The target was a bacterial DUF7660 domain-containing protein.

Target sequence: MDLHEQLAEVMDATTFLAFVHALAADKRANNAWENTNVEAFLDAAIAWAEVSEFGIRQGLSPSNPWAQFATFLYCGKIYE

Starting antibody Fv, numbered sequentially along each chain: VH: QVQLVESGGGVVQPGRSLRLSCAASGFSLSNTDTHWVRQAPGKGLEWVAIIFLLGGSTYYADSVKGRFTISRDNSKNTLHLQMNSLRAEDTAIYYCARLKPYVKESSNSRRGDVWGQGTTVTVSS VL: QSVLTQPPSVSEAPRQRVTISCSGSSSNSDIKSINWYQQFPGKAPKLLIYYFNKRPSGVSDRFSGSKSGTSASLAISGLQSEDEAYYYCAAYDISENITVFGGGTKLTVL

Predicted structure:
Amino acid sequence: MDLHEQLAEVMDATTFLAFVHALAADKRANNAWENTNVEAFLDAAIAWAEVSEFGIRQGLSPSNPWAQFATFLYCGKIYE
Amino acid sequence: QVQLVESGGGVVQPGRSLRLSCAASGFSLSNTDTHWVRQAPGKGLEWVAIIFLLGGSTYYADSVKGRFTISRDNSKNTLHLQMNSLRAEDTAIYYCARLKPYVKESSNSRRGDVWGQGTTVTVSS
Amino acid sequence: QSVLTQPPSVSEAPRQRVTISCSGSSSNSDIKSINWYQQFPGKAPKLLIYYFNKRPSGVSDRFSGSKSGTSASLAISGLQSEDEAYYYCAAYDISENITVFGGGTKLTVL
């Protein structure tokens, strides 16, 4: 199951942590990342959160903050 | 190395439909927001539509709302624009693009946009 | 919906500096950044400046951007004949989740 498919499954602390394990494994496997240092990772995650009202403008529900947090981290990998 | 390539343009009569495709290589469309932008002959750029990385969320320019549908096929890494009820004013070159999003002043992101070469749609009798 | 206003054209002599303005009609509440694009005839636009004043890799430092109150500017120094093109500002309208382009400015190098 790739990262964005697993991201769609995040709804609680358990599925959130499973996603973060997968994200960490993705980095260790040397998969291509847009943002390759901590500053770039955080800047990308912040940019996505500000642009999307923490995902609400992109269809995330404020009743599921775990999906919001997981998407924040995912965007740290890939968002520009 | 990253690339977007549009296809599906052509000459069609008003009221007809056309479906544009955009193939991405070197990156995954599921990892970014992607757009359609058009340019009528001799005119400026006009934004048409966005599909966000969370693929259920889409937005459209008022000029195309209700007639055009943006979609993404993640398994084929392709973006689509279904254009229905075409009008003469839809005549344009259509670009697919990964546009650089809003970035806070403190951001150090360095990657630019990715644009396709465009595909031409002509709507005429 | 936000509107971005640019002069229709500007011109300047080679090796000089030119500035292109971009102002929004409702910019302070809904617009968080301005990007600038260069477009040659028959080609796709190219990003020159993002977030008011940042350059992506590969863009010459002759291109610079700035923010002044409710408007943004693109400056091009050391003008060359190869800079003759159309220039567009663009913004993300956060309240409506859309991108807005200015009308474009034709730069003529005299």

All structures, and all gains or losses in binding, were computed rather than measured.

The first variant combined heavy Asn31Phe, Pro101Leu, Ser107Glu and Arg110Ile, and its predicted affinity was far lower than that of the start, which remained the working design. Heavy Asn31 had hydrogen-bonded to target Tyr74, as a phenylalanine side chain cannot, and heavy Pro101 had rested against target Tyr79 and Glu80. No reliable complex emerged, leaving the cause unresolved.

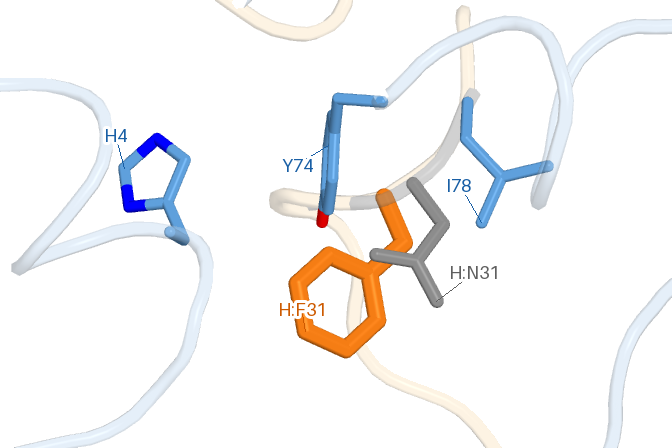
Heavy Asn31Phe, with the old side chain in gray, the new in orange, and target His4, Tyr74 and Ile78 in blue. These views use one predicted model apiece and draw its polar contacts as dashes; a bond that most other predictions lack is treated as absent in the text.

Heavy Ser30Thr, Tyr102Asn and Arg111Gly with light Ile94Leu left predicted affinity about the same and were not kept. The conservative replacements, heavy Thr30 and light Leu94, preserved their contacts. The others gave up packing on target Glu50 and Val51 and salt bridges to target Glu34 and Glu80. New packing of heavy Leu53 on target Cys75 may have partly compensated.

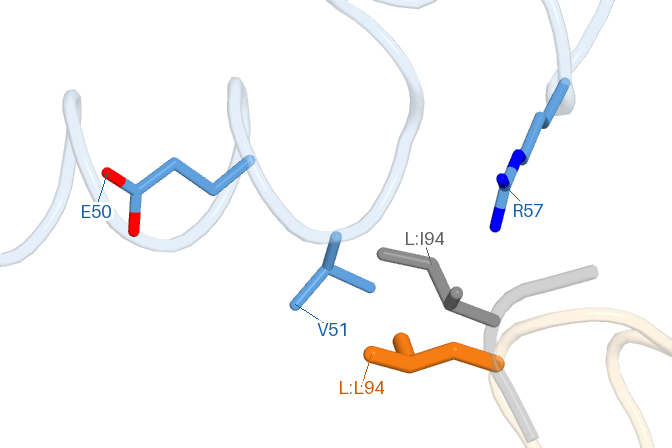
Light Ile94Leu beside target Glu50, Val51 and Arg57.

Heavy Pro101Tyr, Lys104Ala and Asn108Thr with light Ile98Arg were predicted to be tolerated, without improving on the working design. The antibody shifted, and heavy Ala104 lacked the lysine's salt bridge to target Glu50, while heavy Thr108 gained a hydrogen bond to target Asp43. Gains and losses apparently balanced.

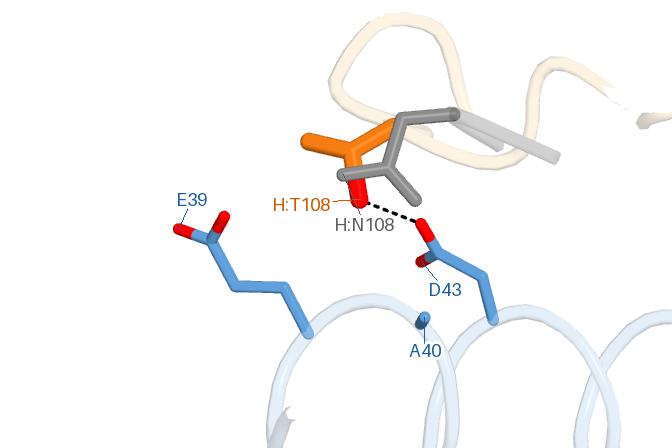
Heavy Asn108Thr near target Glu39, Ala40 and Asp43.

Heavy Arg111Ala alone was computed to be highly unfavorable. It removed the arginine's salt bridges to target Glu34 and Glu80, and the antibody could not be placed reliably. Yet glycine here had been tolerated alongside other replacements, so the value of this charge probably depended on its surroundings.

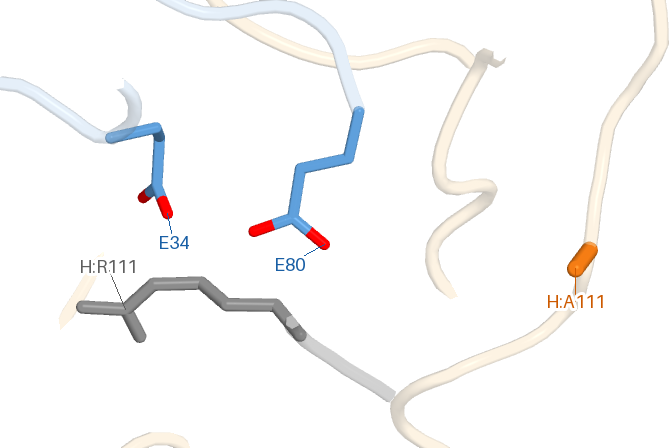
Heavy Arg111Ala, superimposed on the earlier pose, with target Glu34 and Glu80.

Light Ser95Trp gave a poorer predicted binder. The serine had hydrogen-bonded through its backbone to target Arg57. Tryptophan's bulk may have hindered that approach, although the modelled complex was too uncertain to tell.

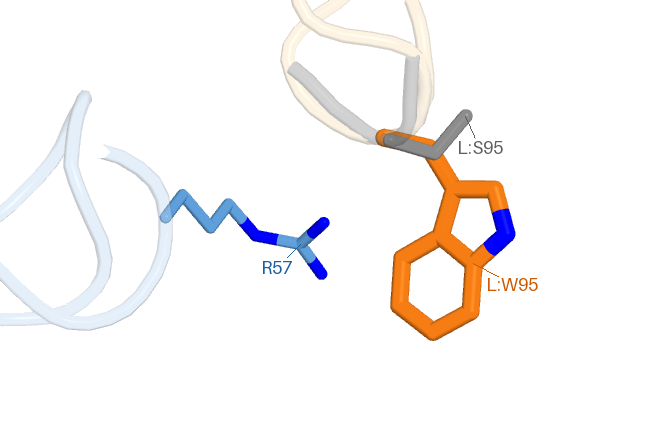
Light Ser95Trp with target Arg57.

Heavy Asn31His, Pro101Phe and Val103Pro with light Asn97Ser were expected to enhance affinity, and this variant became the working design. In a shifted pose, heavy His31 lay against target Ile78 and Glu80, exchanging the hydrogen bond to target Tyr74 for a backbone-to-backbone bond with Glu80. Light Ser97 hydrogen-bonded to target Arg57, where asparagine had only packed. Neither heavy Phe101 nor Pro103 made lasting contact, though they may have reshaped their loop. No single replacement could be credited.

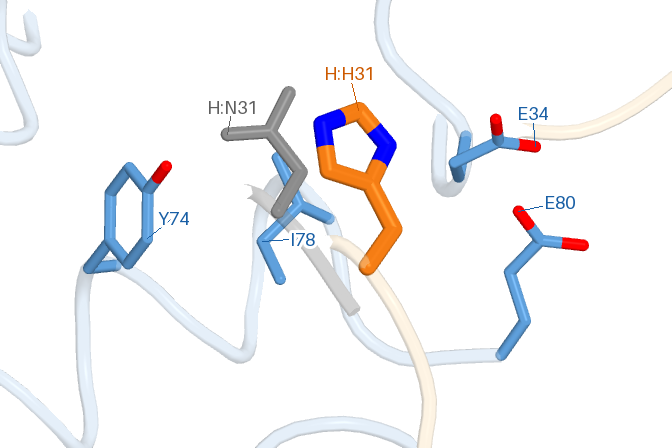
Heavy Asn31His among target Glu34, Tyr74, Ile78 and Glu80.

With heavy Phe101Tyr, Lys104Arg and Arg111Tyr plus light Ser95Gly, predicted affinity was lower than for the new working design. The pose moved, and heavy Tyr101 settled against a target patch including Asp43, Ala44 and Tyr79. Heavy Lys104 had engaged those same residues, but the arginine did not, and light Gly95 lost the backbone hydrogen bond to target Arg57. The new aromatic packing seemingly failed to repay the losses.

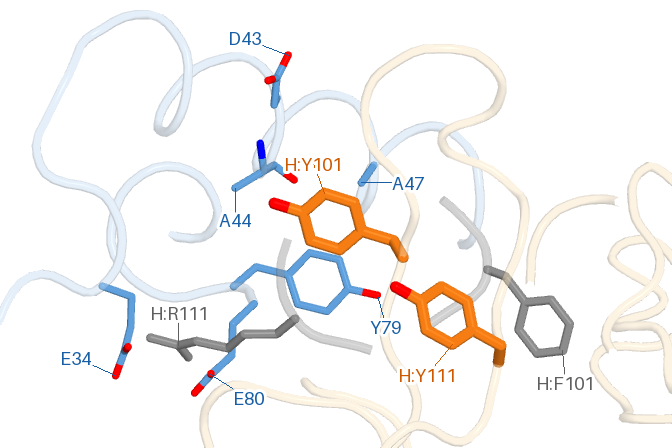
Heavy Phe101Tyr and Arg111Tyr with target Glu34, Asp43, Ala44, Ala47, Tyr79 and Glu80.

Heavy Arg111Asn was predicted to be advantageous and was carried forward. By now the arginine only grazed target Glu34 and Glu80, so there was little to lose. Asparagine made no persistent contact, suggesting an indirect benefit: heavy Ser106 gained a hydrogen bond to the backbone of target Ala40, and light Lys32 a salt bridge to target Glu50.

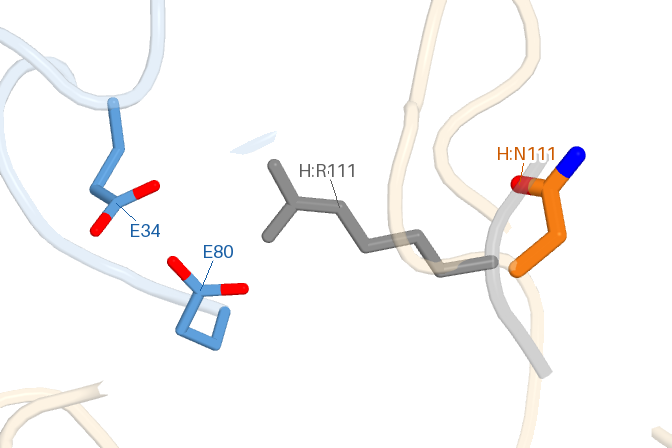
Heavy Arg111Asn near target Glu34 and Glu80.

Heavy Ser30Leu, Thr32Arg and Gly55Arg produced a far better predicted binder, which became the working design. The old, small residues had made little or no contact. Heavy Leu30 now packed against target His4, and heavy Arg55 against target Leu60. Heavy Arg32 formed salt bridges with target Glu34 and Glu80 and hydrogen-bonded to the backbone of target Ile78. Longer reach and complementary charge plausibly helped, though the replacements were not tested separately.

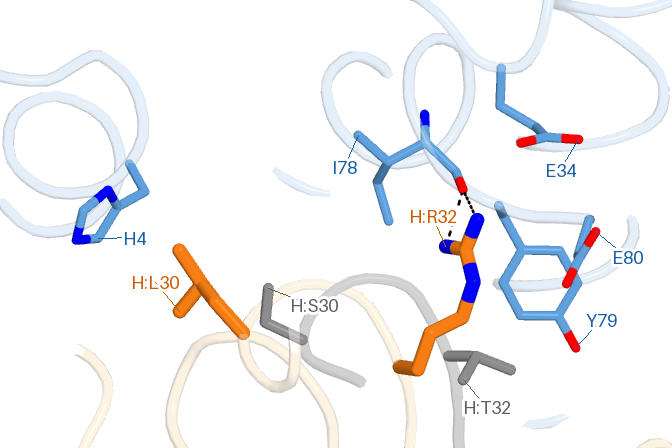
Heavy Thr32Arg and Ser30Leu with target His4, Glu34, Ile78, Tyr79 and Glu80.

Heavy Leu54Thr was expected to reduce affinity sharply. Leucine had packed against target Tyr74; threonine still did, and also reached target His4 and Leu7, so the local contacts did not explain the result. Farther away, heavy Tyr102 lost its hold on target Ala47 and Glu50.

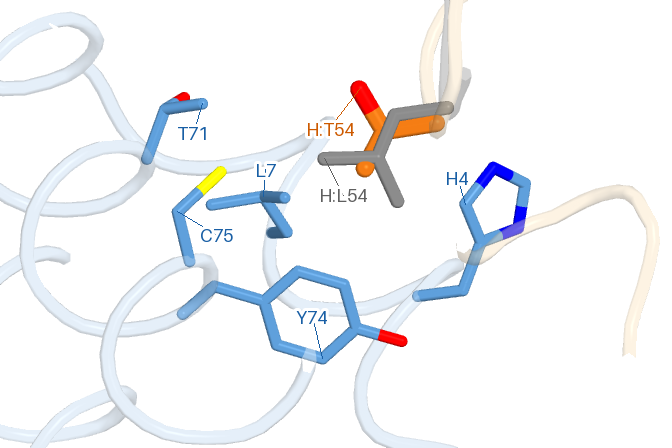
Heavy Leu54Thr among target His4, Leu7, Thr71, Tyr74 and Cys75.

Heavy Leu54Tyr was computed to be strongly unfavorable. The ring left target Tyr74 for His4 and Leu7, and despite new hydrogen bonds to the target backbone, heavy Tyr102 again lost its bond to target Glu50. With both a smaller and a larger residue faring badly, leucine's nonpolar shape may have seated the wider interface better.

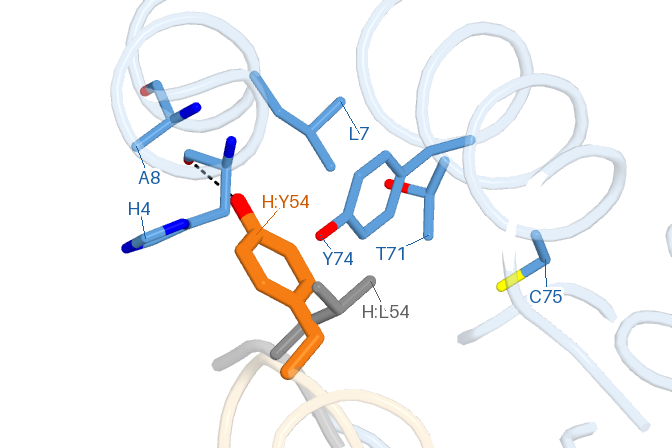
Heavy Leu54Tyr with target His4, Leu7, Ala8 and Tyr74.

Heavy Phe52Arg, Leu54Thr and Tyr102Ser with light Ser97Asp made a much poorer predicted binder. Light Asp97 gained a salt bridge to target Arg57, but heavy Ser102 touched only target Tyr79, whereas tyrosine had covered target Ala47, Glu50 and Val51. Heavy Leu54Thr had already been costly alone, so the missing ring could not take all the blame.

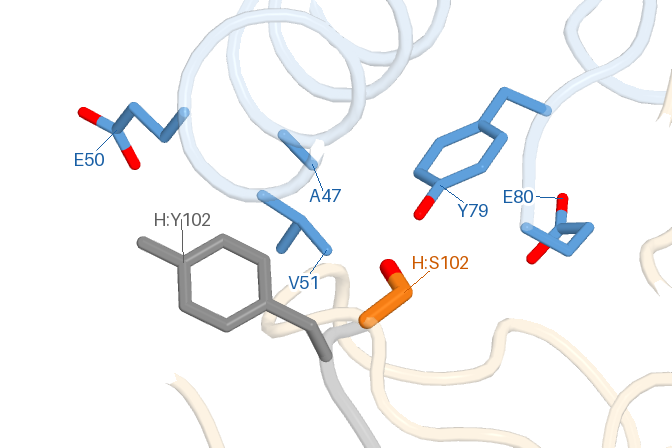
Heavy Tyr102Ser beside target Ala47, Glu50, Val51, Tyr79 and Glu80.

For heavy Tyr102Gly and Ser106Thr with light Ile94Phe and Ser95Glu, predicted affinity was far lower. Heavy Gly102 kept none of the tyrosine's contacts, and heavy Thr106 lost the serine's hydrogen bonds to target Asp43. Light Phe94 still lay against target Val51, but light Glu95 merely brushed target Arg57 despite their opposite charges. Several losses probably added up.

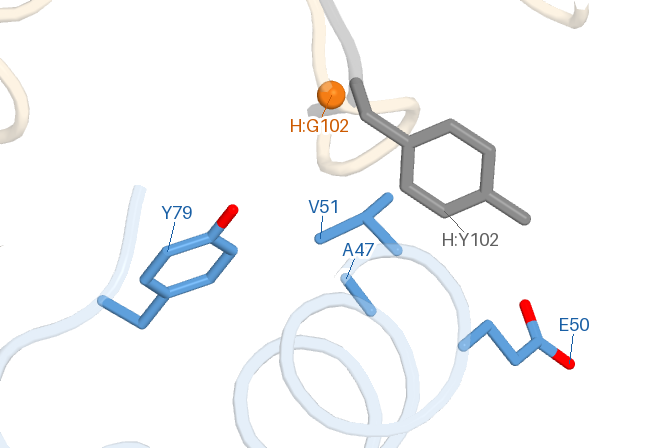
Heavy Tyr102Gly with target Ala47, Glu50, Val51 and Tyr79.

Heavy Leu30Ser, Lys104Glu and Glu105Ser were predicted to be severely damaging. Heavy Lys104 had engaged target Asn35, Asp43, Ala44 and Glu80, and glutamate held none of them, perhaps repelled by this acidic patch. Heavy Ser105 packed on target Ala40 in place of Asp43, and heavy Ser30 scarcely reached target His4.

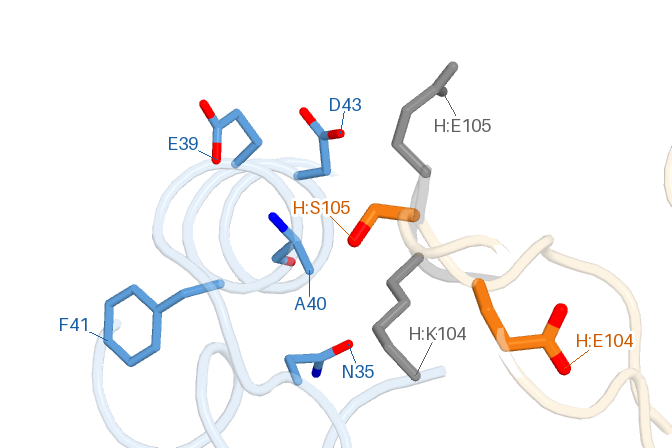
Heavy Lys104Glu and Glu105Ser near target Asn35, Ala40 and Asp43, with the old binder superimposed on the new pose.

Heavy Arg32Lys, Tyr102Arg, Pro103Gly and Glu105Pro were expected to reduce affinity. Heavy Lys32 kept the salt bridge to target Glu80 but not the links to target Glu34 and Ile78. Heavy Arg102 paired with target Glu50 while losing target Val51 and Tyr79, and the other replacements changed contacts little. Suitable charge alone seemed insufficient to match the earlier fit.

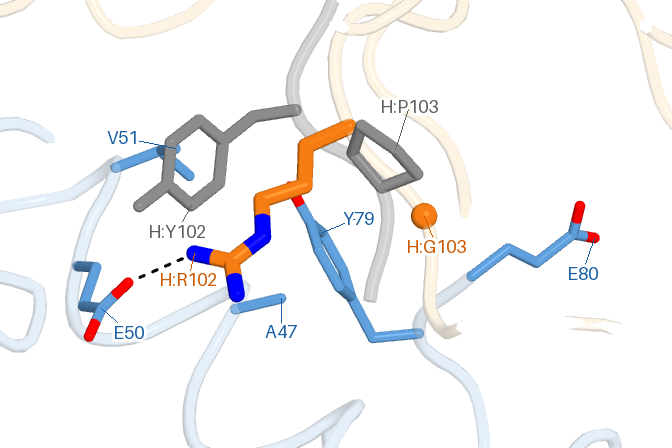
Heavy Tyr102Arg and Pro103Gly with target Ala47, Glu50, Val51, Tyr79 and Glu80.

Heavy Phe52Asp, Leu54Asn and Pro103Leu gave a far poorer predicted binder, with no dependable binding geometry. Heavy Phe52 and Leu54 had rested on target Gln58 and Tyr74, respectively, while heavy Pro103 had hardly met the target. Making those packing residues polar may have undone the fit, as may freeing the loop from proline.

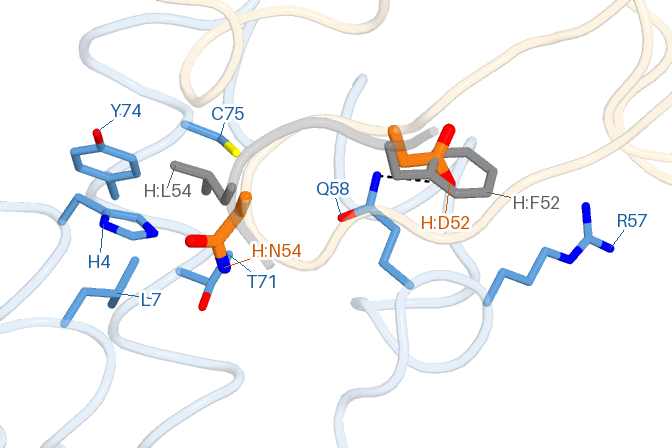
Heavy Leu54Asn and Phe52Asp with target His4, Leu7, Arg57, Gln58 and Tyr74.

The best design overall carried heavy Ser30Leu, Asn31His, Thr32Arg, Gly55Arg, Pro101Phe, Val103Pro and Arg111Asn with light Asn97Ser. Its predicted affinity was far higher than at the start, and its interface was modelled with confidence.

Final sequence: VH: QVQLVESGGGVVQPGRSLRLSCAASGFSLLHRDTHWVRQAPGKGLEWVAIIFLLRGSTYYADSVKGRFTISRDNSKNTLHLQMNSLRAEDTAIYYCARLKFYPKESSNSRNGDVWGQGTTVTVSS VL: QSVLTQPPSVSEAPRQRVTISCSGSSSNSDIKSINWYQQFPGKAPKLLIYYFNKRPSGVSDRFSGSKSGTSASLAISGLQSEDEAYYYCAAYDISESITVFGGGTKLTVL

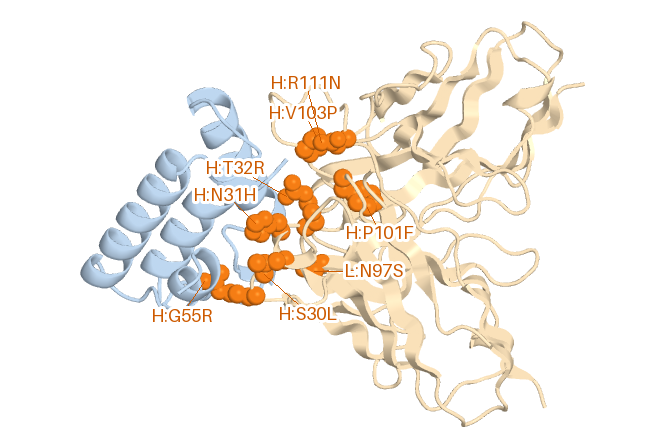
The final complex, with the target in pale blue, the binder in pale orange and side chains that differ from the start as orange spheres.

Against this target, the predictions favored long, positive side chains at the acidic surface: heavy Arg32 at target Glu34 and Glu80, and heavy Lys104 near target Asp43, to which heavy Ser106 also hydrogen-bonded. They favored aromatic or nonpolar packing from heavy Tyr102 across target Ala47, Glu50 and Val51, heavy Leu54 and His31 on target Tyr74, heavy Phe52 on target Gln58, and heavy Leu30 on target His4. Heavy Ser57 and Tyr59 and light Ser95 supplied hydrogen bonds around target Arg57, while light Tyr92 and Ile94 covered target Val51.

Single replacements argued against threonine or tyrosine at heavy 54, tryptophan at light 95, and alanine at heavy 111 in the starting design, although asparagine was preferred there once the arginine's salt bridges had faded. Combined replacements argued, less directly, against shrinking heavy Tyr102, reversing the charge of heavy Lys104, or trading broad packing for a new salt bridge.